# A nanobody against an orphan gammaproteobacterial protein

The starting design is a nanobody (VHH) modelled against the helical surface of an orphan protein from Gammaproteobacteria, or possibly one domain of it. All structures and effects on binding described here are computed predictions, not laboratory measurements.

Target sequence: MSLGIVSLLFYSQVSLAAVQDEINHLLGFVASTHCQYERNGEYHLGPKALAHIEKKYAYYKKEIKTAEDFIALSATKSSMSGREYLVHCPNQTVIPSKTWLLMELKAFRSLKAAQ

Starting nanobody: QVQLQESGGGLVQAGGSLRLSCAASGTFDNISFSGWYRQAPGKEREFVAAINRFGLANYADSVKGRFTISRDNAKNTVYLQMNSLKPEDTAVYYCAVVKTDLLRLTVKRYWGQGTQVTVSS

Folding the sequences together gives this model.
């Protein structure tokens, strides 16, 4: 069915552009955060947290196909210690970096969704 | 829970500028994005711009370089500066906020009433 094939190609193209937009947004979100990013008991401001996450992103680049992959591989936990990264925001309960980024991703996706 | 009031719409000639404001009242906990959408006659409502809690902005391709979103946290107000306006920018502009609930892991979008922007030749 030629119409179905065309639709699949359009969806794939949008999804690829959308994935890169999503990852770029999450990187900017980390870079600009007012929250403290905790790794293995050490606290970092946004730019330093970003630098670490970008290093892991580059390392896992081939394995990352979705924004969820990016979060899981680059921004969830230390691969050496297994400890989850944590986020400390003023006036909020401490939350895992994974949860923090997945919720930002969900909110970002809602911007593009139909009503 | 959240109440949004737009202002600043009106009639402007092509090439001109307008600044929209969106004053928010009510509960502001966990607002992830504040932004603007528009709906032209006969078209679907479309995304224009949004700014997240940390000030990171996102724009639709059609407005990049011409529109700027900003926020004044002290006034709970979001602004859309619209420069180099074109007739195709004519639409009702809606303020929106996206709230997250970290306990329920849910997202909800709230809408303002809309303000008319008309760009004439």
């Amino acid at each position: 069915m030629s119409l179905g094939i065309v639709s699949l190609l359009f969806y794939s193209q949008v999804s690829l552009a959308a994935v890169q937009d999503e990852i770029n947004h999450l990187l900017g979100f980390v870079a600009s955060t007012h929250c403290q990013y905790e790794r293995n008991g050490e606290y970092h401001l946004g730019p330093k947290a970003l630098a670490h996450i970008e290093k892991k992103y580059a390392y896992y680049k081939k394995e990352i196909k979705t924004a969820e992959d990016f979060i899981a591989l680059s921004a969830t936990k230390s691969s050496m210690s297994g400890r989850e990264y944590l986020v400390h925001c003023p006036n909020q309960t401490v939350i895992p970096s994974k949860t923090w980024l997945l919720m930002e991703l969900k909110a970002f996706r809602s911007l593009k969704a139909a009503q | 829970q959240v109440q949004l009031q737009e202002s600043g719409g009106g009639l402007v000639q092509a090439g001109g500028s307008l600044r929209l404001s969106c004053a928010a009242s009510g509960t502001f906990d966990n607002i992830s994005f504040s932004g603007w959408y528009r709906q032209a006659p006969g078209k679907e409502r479309e995304f224009v711009a949004a700014i997240n809690r940390f000030g990171l902005a996102n724009y639709a391709d059609s407005v990049k370089g011409r529109f700027t979103i900003s926020r004044d946290n002290a006034k709970n107000t979001v602004y859309l500066q619209m420069n180099s306006l074109k007739p195709e920018d004519t639409a009702v502009y809606y303020c929106a906020v996206v709230k997250t609930d970290l306990l329920r892991l849910t997202v909800k979008r709230y809408w303002g009433q809309g303000t008319q922007v008309t760009v004439s030749s």

Residues are numbered sequentially along each chain, without an antibody numbering scheme. Target residues are labelled as such, and all others belong to the nanobody.

F33 of CDR1 sits centrally, among target H25, E104, A107, F108 and L111. CDR2 reaches the region from target H25 to C35, while CDR3 follows the helix bearing target M103, K106 and A107. Framework residues Y37 and F47 meet target L111. Each candidate is made from the running best, initially this design, and compared with it.

## CDR2 and the centre of the interface

The first candidate combines N58Y and L105N. N58, in CDR2, hydrogen-bonds to target H25; L105, in CDR3, rests on target M103 and makes a backbone hydrogen bond to target K106. The pair comes out behind in the prediction. Y58 keeps the hydrogen bond and lies against target H25 and F108, and N105 retains the leucine's partners, but N52 loses its bond to target E104. A polar amide may suit the methionine poorly, though the replacements cannot be judged separately.

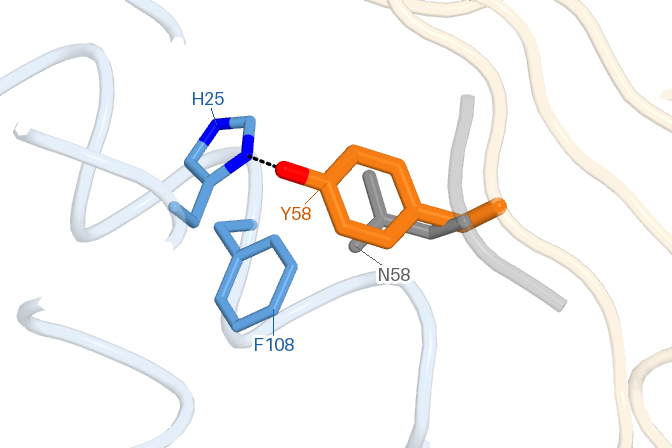
N58Y near target H25 and F108, with the old side chain gray, the new one orange and target residues blue. The close-ups each come from a single predicted structure, whose polar contacts are dashed; some don't hold up in repeat predictions, and the text doesn't count them.

L56W and N58R together alter the CDR2 residues at target H25, where L56 also touches target G28. Predicted affinity is much lower. R58 forms a salt bridge with target D21 and meets target F108, and W56 touches target G28, but neither holds target H25. These bulky side chains probably fit poorly around the histidine.

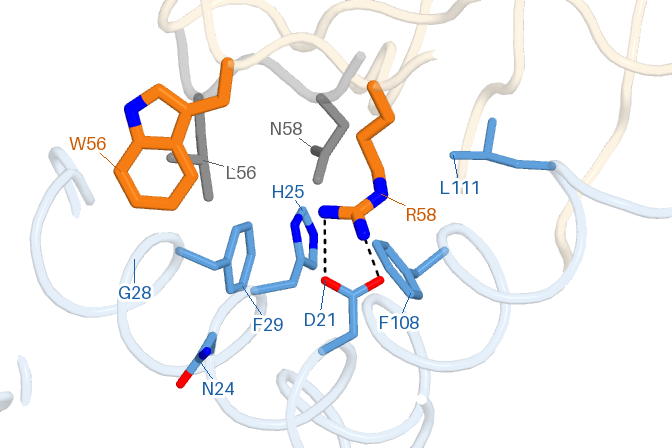
L56W and N58R with target D21, H25, G28 and F108.

F33V shrinks the central ring that lies among target H25, E104, A107, F108 and L111. The replacement is predicted to be tolerated, with no clear gain. Valine reaches only target A107 and L111. New contacts elsewhere, including N52 with target S32 and R53 with target F29, may compensate.

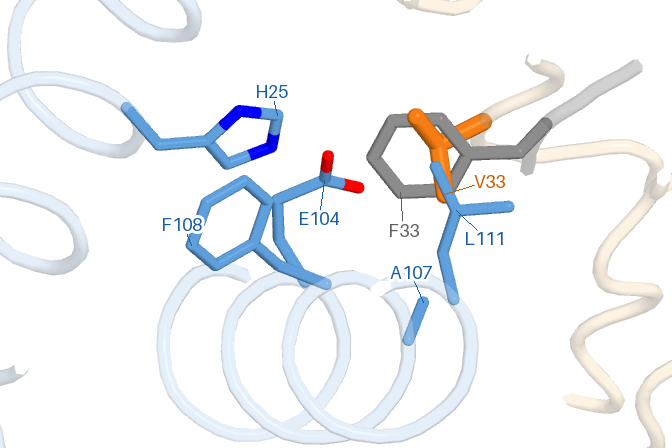
F33V with target H25, E104, A107, F108 and L111.

Next, N52A and N58Y replace the CDR2 asparagines that hydrogen-bond to target E104 and H25, respectively. The modelled interface improves, and this becomes the running best. Y58 again bonds to target H25 and covers target F108. A52 only grazes target H25, while the nanobody's S32 takes over the bond to target E104 and F54 shifts toward target H25 and G28. The small alanine may let the loop settle around the tyrosine, but neither replacement is tested alone.

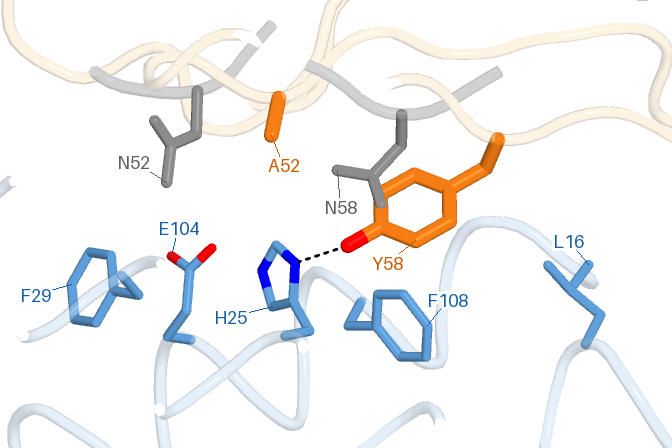
N52A and N58Y with target H25, F29, E104 and F108.

Y58A removes that tyrosine from target H25 and F108, while L105I reshapes the leucine on target M103. This candidate is far less likely to bind, by the model. A58 has no lasting contact, whereas I105 keeps target M103 and adds target T99. The missing ring is the likelier cause, although both changes could contribute.

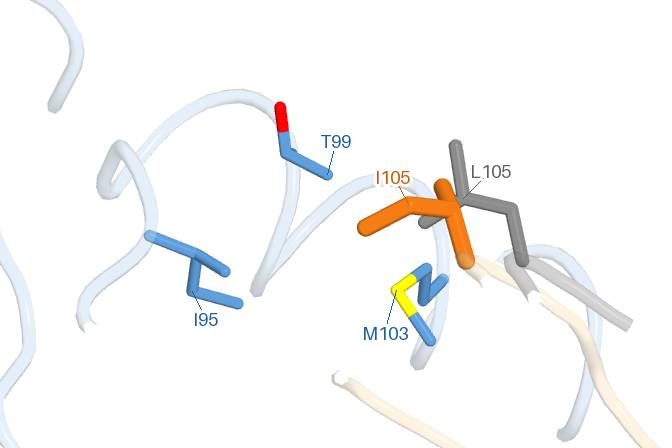
L105I with target I95, T99 and M103.

## The CDR2 tip and CDR3

F54Y adds a hydroxyl to the CDR2 ring lying across target H25, G28, F29 and S32. Predicted affinity is lower. Tyrosine keeps these neighbours and hydrogen-bonds to the side chain and backbone of target H25, but Y58 no longer packs against that histidine. The new bonds may not repay the cost of taking a polar group out of water.

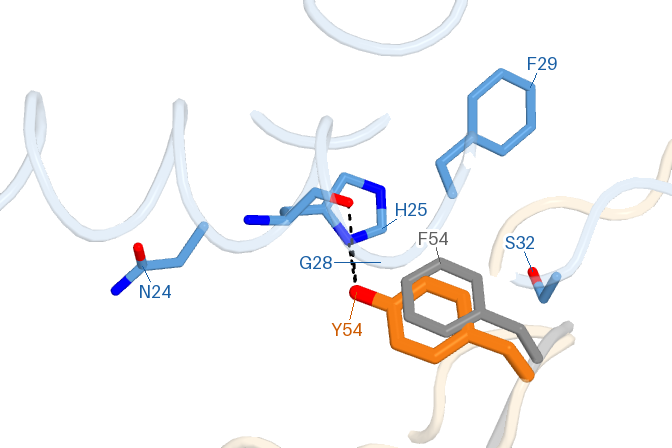
F54Y with target H25, G28, F29 and S32.

In CDR3, T100V exchanges a hydroxyl for a methyl group beside target M103. The prediction is essentially unchanged, and threonine stays. Valine makes the same contact, suggesting that shape matters more here than the hydroxyl.

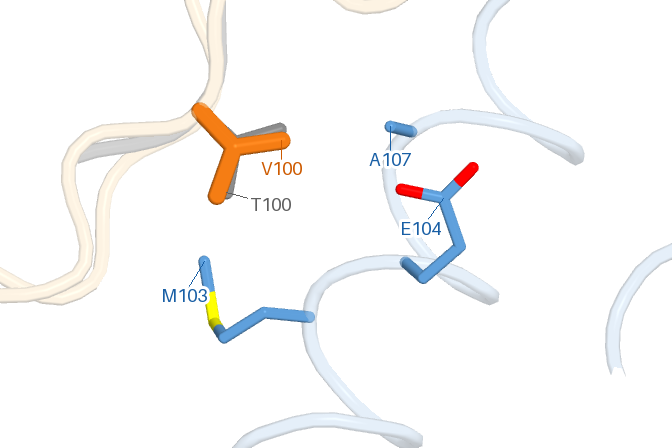
T100V with target M103, E104 and A107.

F54Q puts a flexible amide in place of the ring on target H25, G28, F29 and S32. The modelled interface deteriorates. Glutamine also hydrogen-bonds to target H25, but packs only against target G28. Together with the tyrosine result, this suggests that the patch prefers a broad nonpolar face to extra hydrogen bonds.

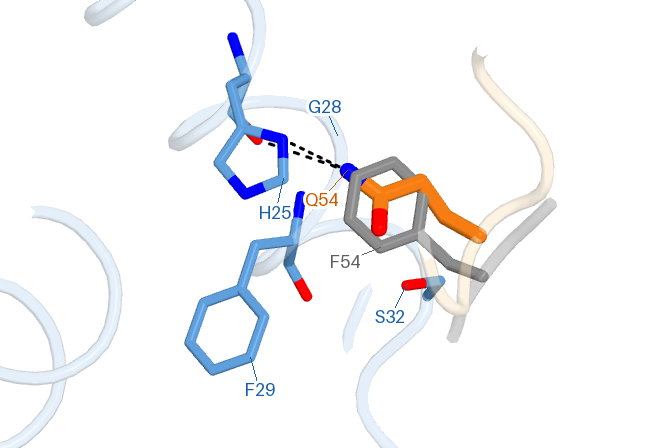
F54Q with target H25, G28, F29 and S32.

R109I replaces the CDR3 arginine that hydrogen-bonds to the backbone of target S110, A113 and Q115. The candidate comes out level in the prediction and is not kept. Isoleucine simply leans on target S110. Bonds near a chain end, where water probably competes for them, may be worth little.

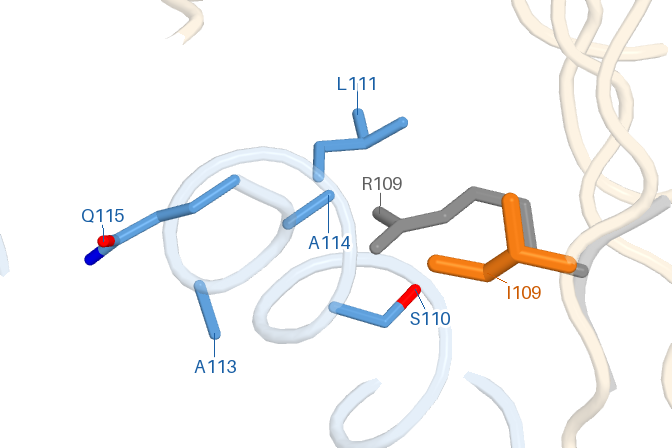
R109I with target S110, A113 and Q115.

F54Y returns, on the patch from target H25 to S32, now with L102F, which enlarges a CDR3 leucine touching target I95 and M103. The combination is predicted to be damaging. Y54 bonds to target H25 as before, and F102 extends to target F29 and W100. Since F54Y alone also falls behind, the larger ring need not be harmful, but it brings no rescue.

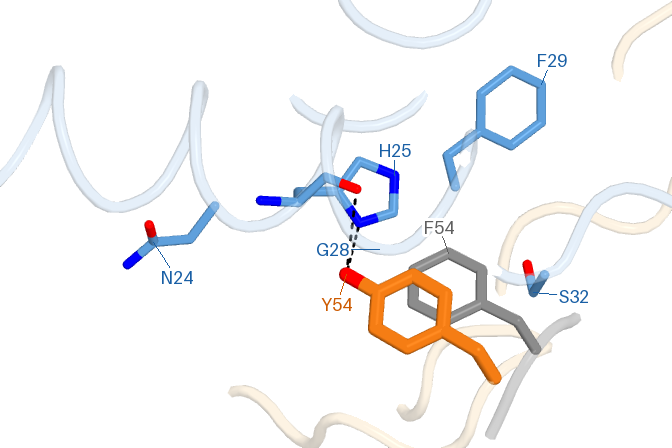
F54Y alongside target H25, G28, F29 and S32.

## Where the CDR loops meet

N30K changes a CDR1 residue that only brushes target Q92, and A52V enlarges the alanine just within reach of target H25. The modelled interface deteriorates sharply. K30 remains peripheral, but V52 presses against target H25, and F33 loses target H25, A107 and F108. The branched valine plausibly crowds the central ring, though a contribution from lysine is not excluded.

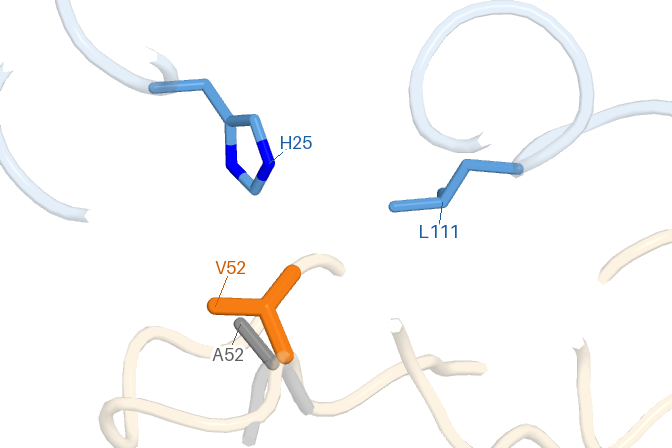
A52V with target H25 and L111.

Y58V trims the tyrosine on target H25 and F108, and L102I reshapes the leucine on target I95 and M103. This pair comes out far behind in the prediction. V58 keeps only target F108, and I102 trades target I95 for T99. The nanobody's S32 also loses target E104, and F54 loses target H25 and G28. As with Y58A, a second replacement clouds the reading, but the tyrosine appears important.

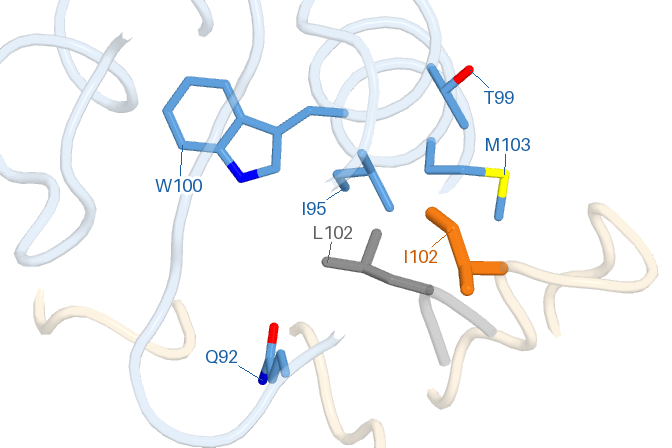
L102I with target I95, T99 and M103.

S32R lengthens the CDR1 serine that hydrogen-bonds to target E104. The replacement is predicted to be advantageous and is carried into the running best. Arginine forms a salt bridge with that glutamate and lies against target F29 and A107. It probably suits the site by pairing a complementary charge with a stem long enough to cover nonpolar surface.

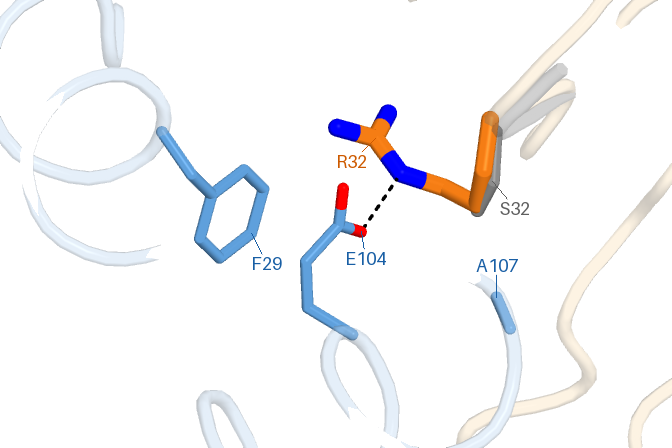
S32R with target F29, E104 and A107.

## CDR1 and CDR3 along the target helix

F33I replaces the ring now contacting target H25, A107, F108 and L111, while V107I enlarges the CDR3 valine on target K106 and A107. Predicted affinity is far lower. I107 keeps the same partners, but I33 loses target H25 and A107, making it the stronger suspect. The earlier tolerance of valine at position 33 was seen before the changes at 32, 52 and 58.

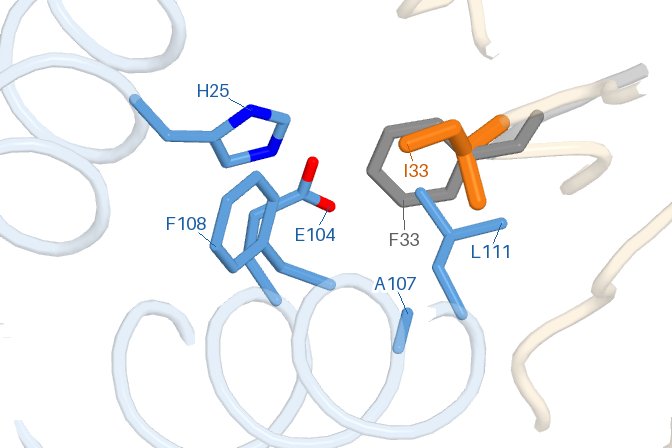
F33I with target H25, A107, F108 and L111.

F33H offers the same pocket a smaller, polar ring. By the model, this candidate is less likely to bind. Histidine gains a hydrogen bond to target E104 but loses target F108, while R32 leaves target A107 and F47 leaves target L111. The bond apparently cannot offset the looser packing.

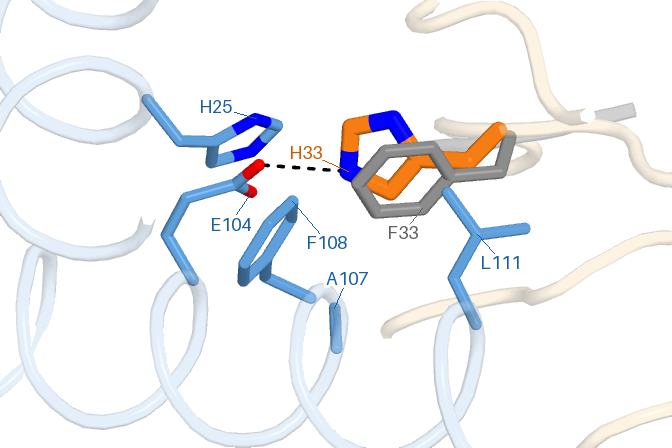
F33H with target H25, E104, A107, F108 and L111.

L105H puts a polar ring where leucine rests on target M103. The change is predicted to be tolerated, and the running best stands. Histidine keeps that contact, reaches target T99 and makes a backbone hydrogen bond to target K106. Polarity alone therefore seems no obstacle at this position.

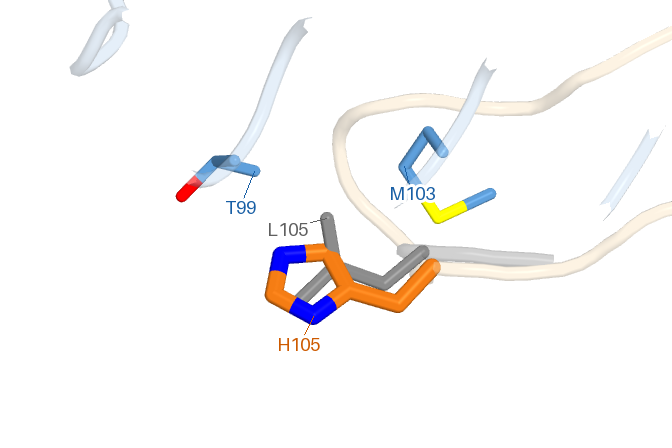
L105H with target T99 and M103.

T106S removes a methyl group from a CDR3 residue that only skims target M103 and K106. Predicted affinity hardly moves, so threonine remains. Serine is just as marginal, as expected where the side chain contributes little.

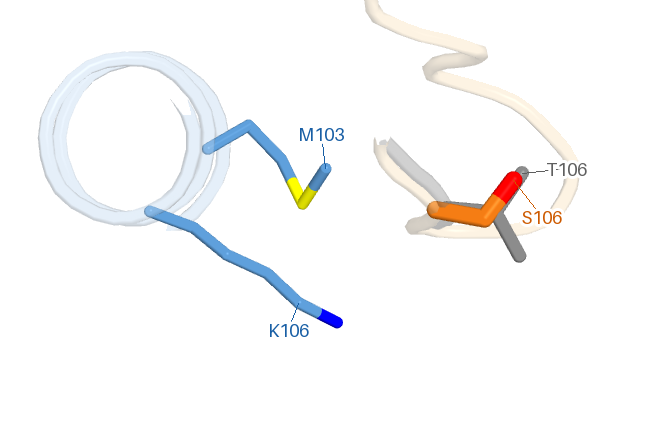
T106S with target M103 and K106.

F33L keeps a nonpolar side chain among target H25, A107, F108 and L111, but removes the ring. It is predicted to be severely damaging. Like histidine, leucine loses target F108, and R32 and F47 lose target A107 and L111, respectively. With the present neighbours, the pocket seems to need phenylalanine's size and flat shape. The contacts do not explain why leucine fares worse than histidine.

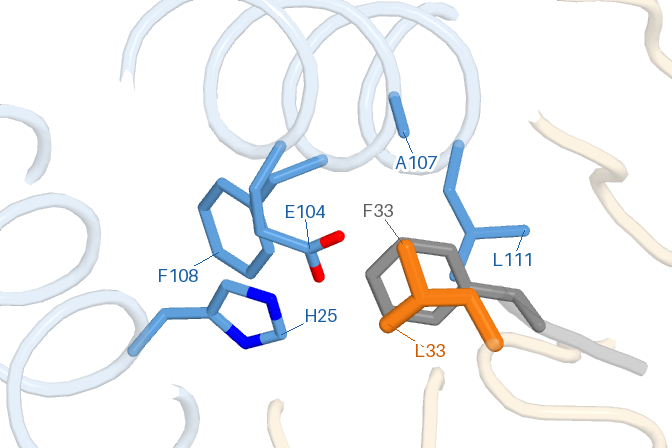
F33L amid target H25, A107, F108 and L111.

V107E introduces a negative charge where valine touches target K106 and A107. It comes out behind in the prediction. Glutamate forms a salt bridge with target K106 and meets target S110, but both it and V98 lose target A107. A probably exposed ion pair seems a poor exchange for that nonpolar contact.

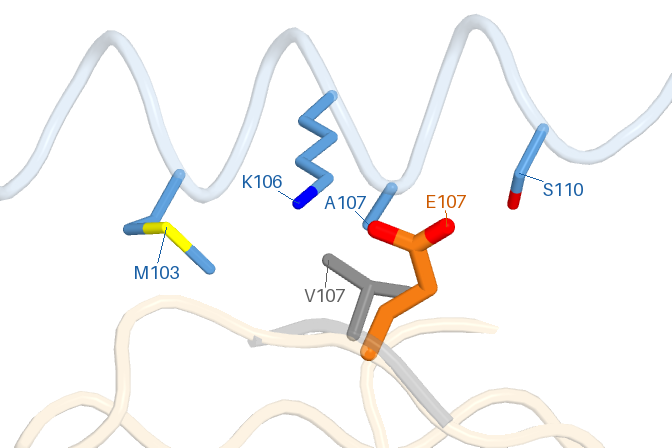
V107E with target K106, A107 and S110.

## What the target wants from a binder

The best design carries S32R, N52A and N58Y. It comes out far ahead of the start in the prediction, and the model is confident of its interface.

Final nanobody: QVQLQESGGGLVQAGGSLRLSCAASGTFDNIRFSGWYRQAPGKEREFVAAIARFGLAYYADSVKGRFTISRDNAKNTVYLQMNSLKPEDTAVYYCAVVKTDLLRLTVKRYWGQGTQVTVSS

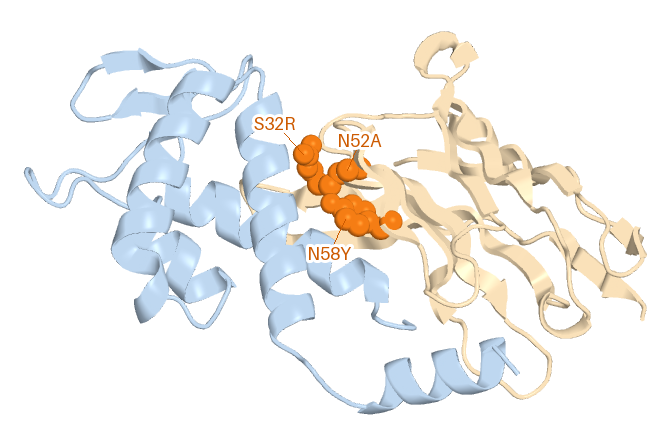
The final complex, with the target pale blue, the nanobody pale orange and side chains that differ from the start as orange spheres.

The predictions favor an aromatic core around target H25: F33 reaching target A107, F108 and L111, F54 covering target G28, F29 and S32, and Y58 bonding to the histidine while touching target F108. They favor arginine at 32, paired with target E104, and a small residue at 52, although the evidence for 52 and 58 comes from paired replacements. Nonpolar contact from V98 and V107 to target A107 appears worth preserving, while positions 100, 105, 106 and 109 each accept at least one alternative.

The model argues against replacing F33 once its neighbours are in place, adding polar groups at 54, shrinking 58 or crowding 52. New hydrogen bonds and salt bridges are generally not favored here when they cost existing packing.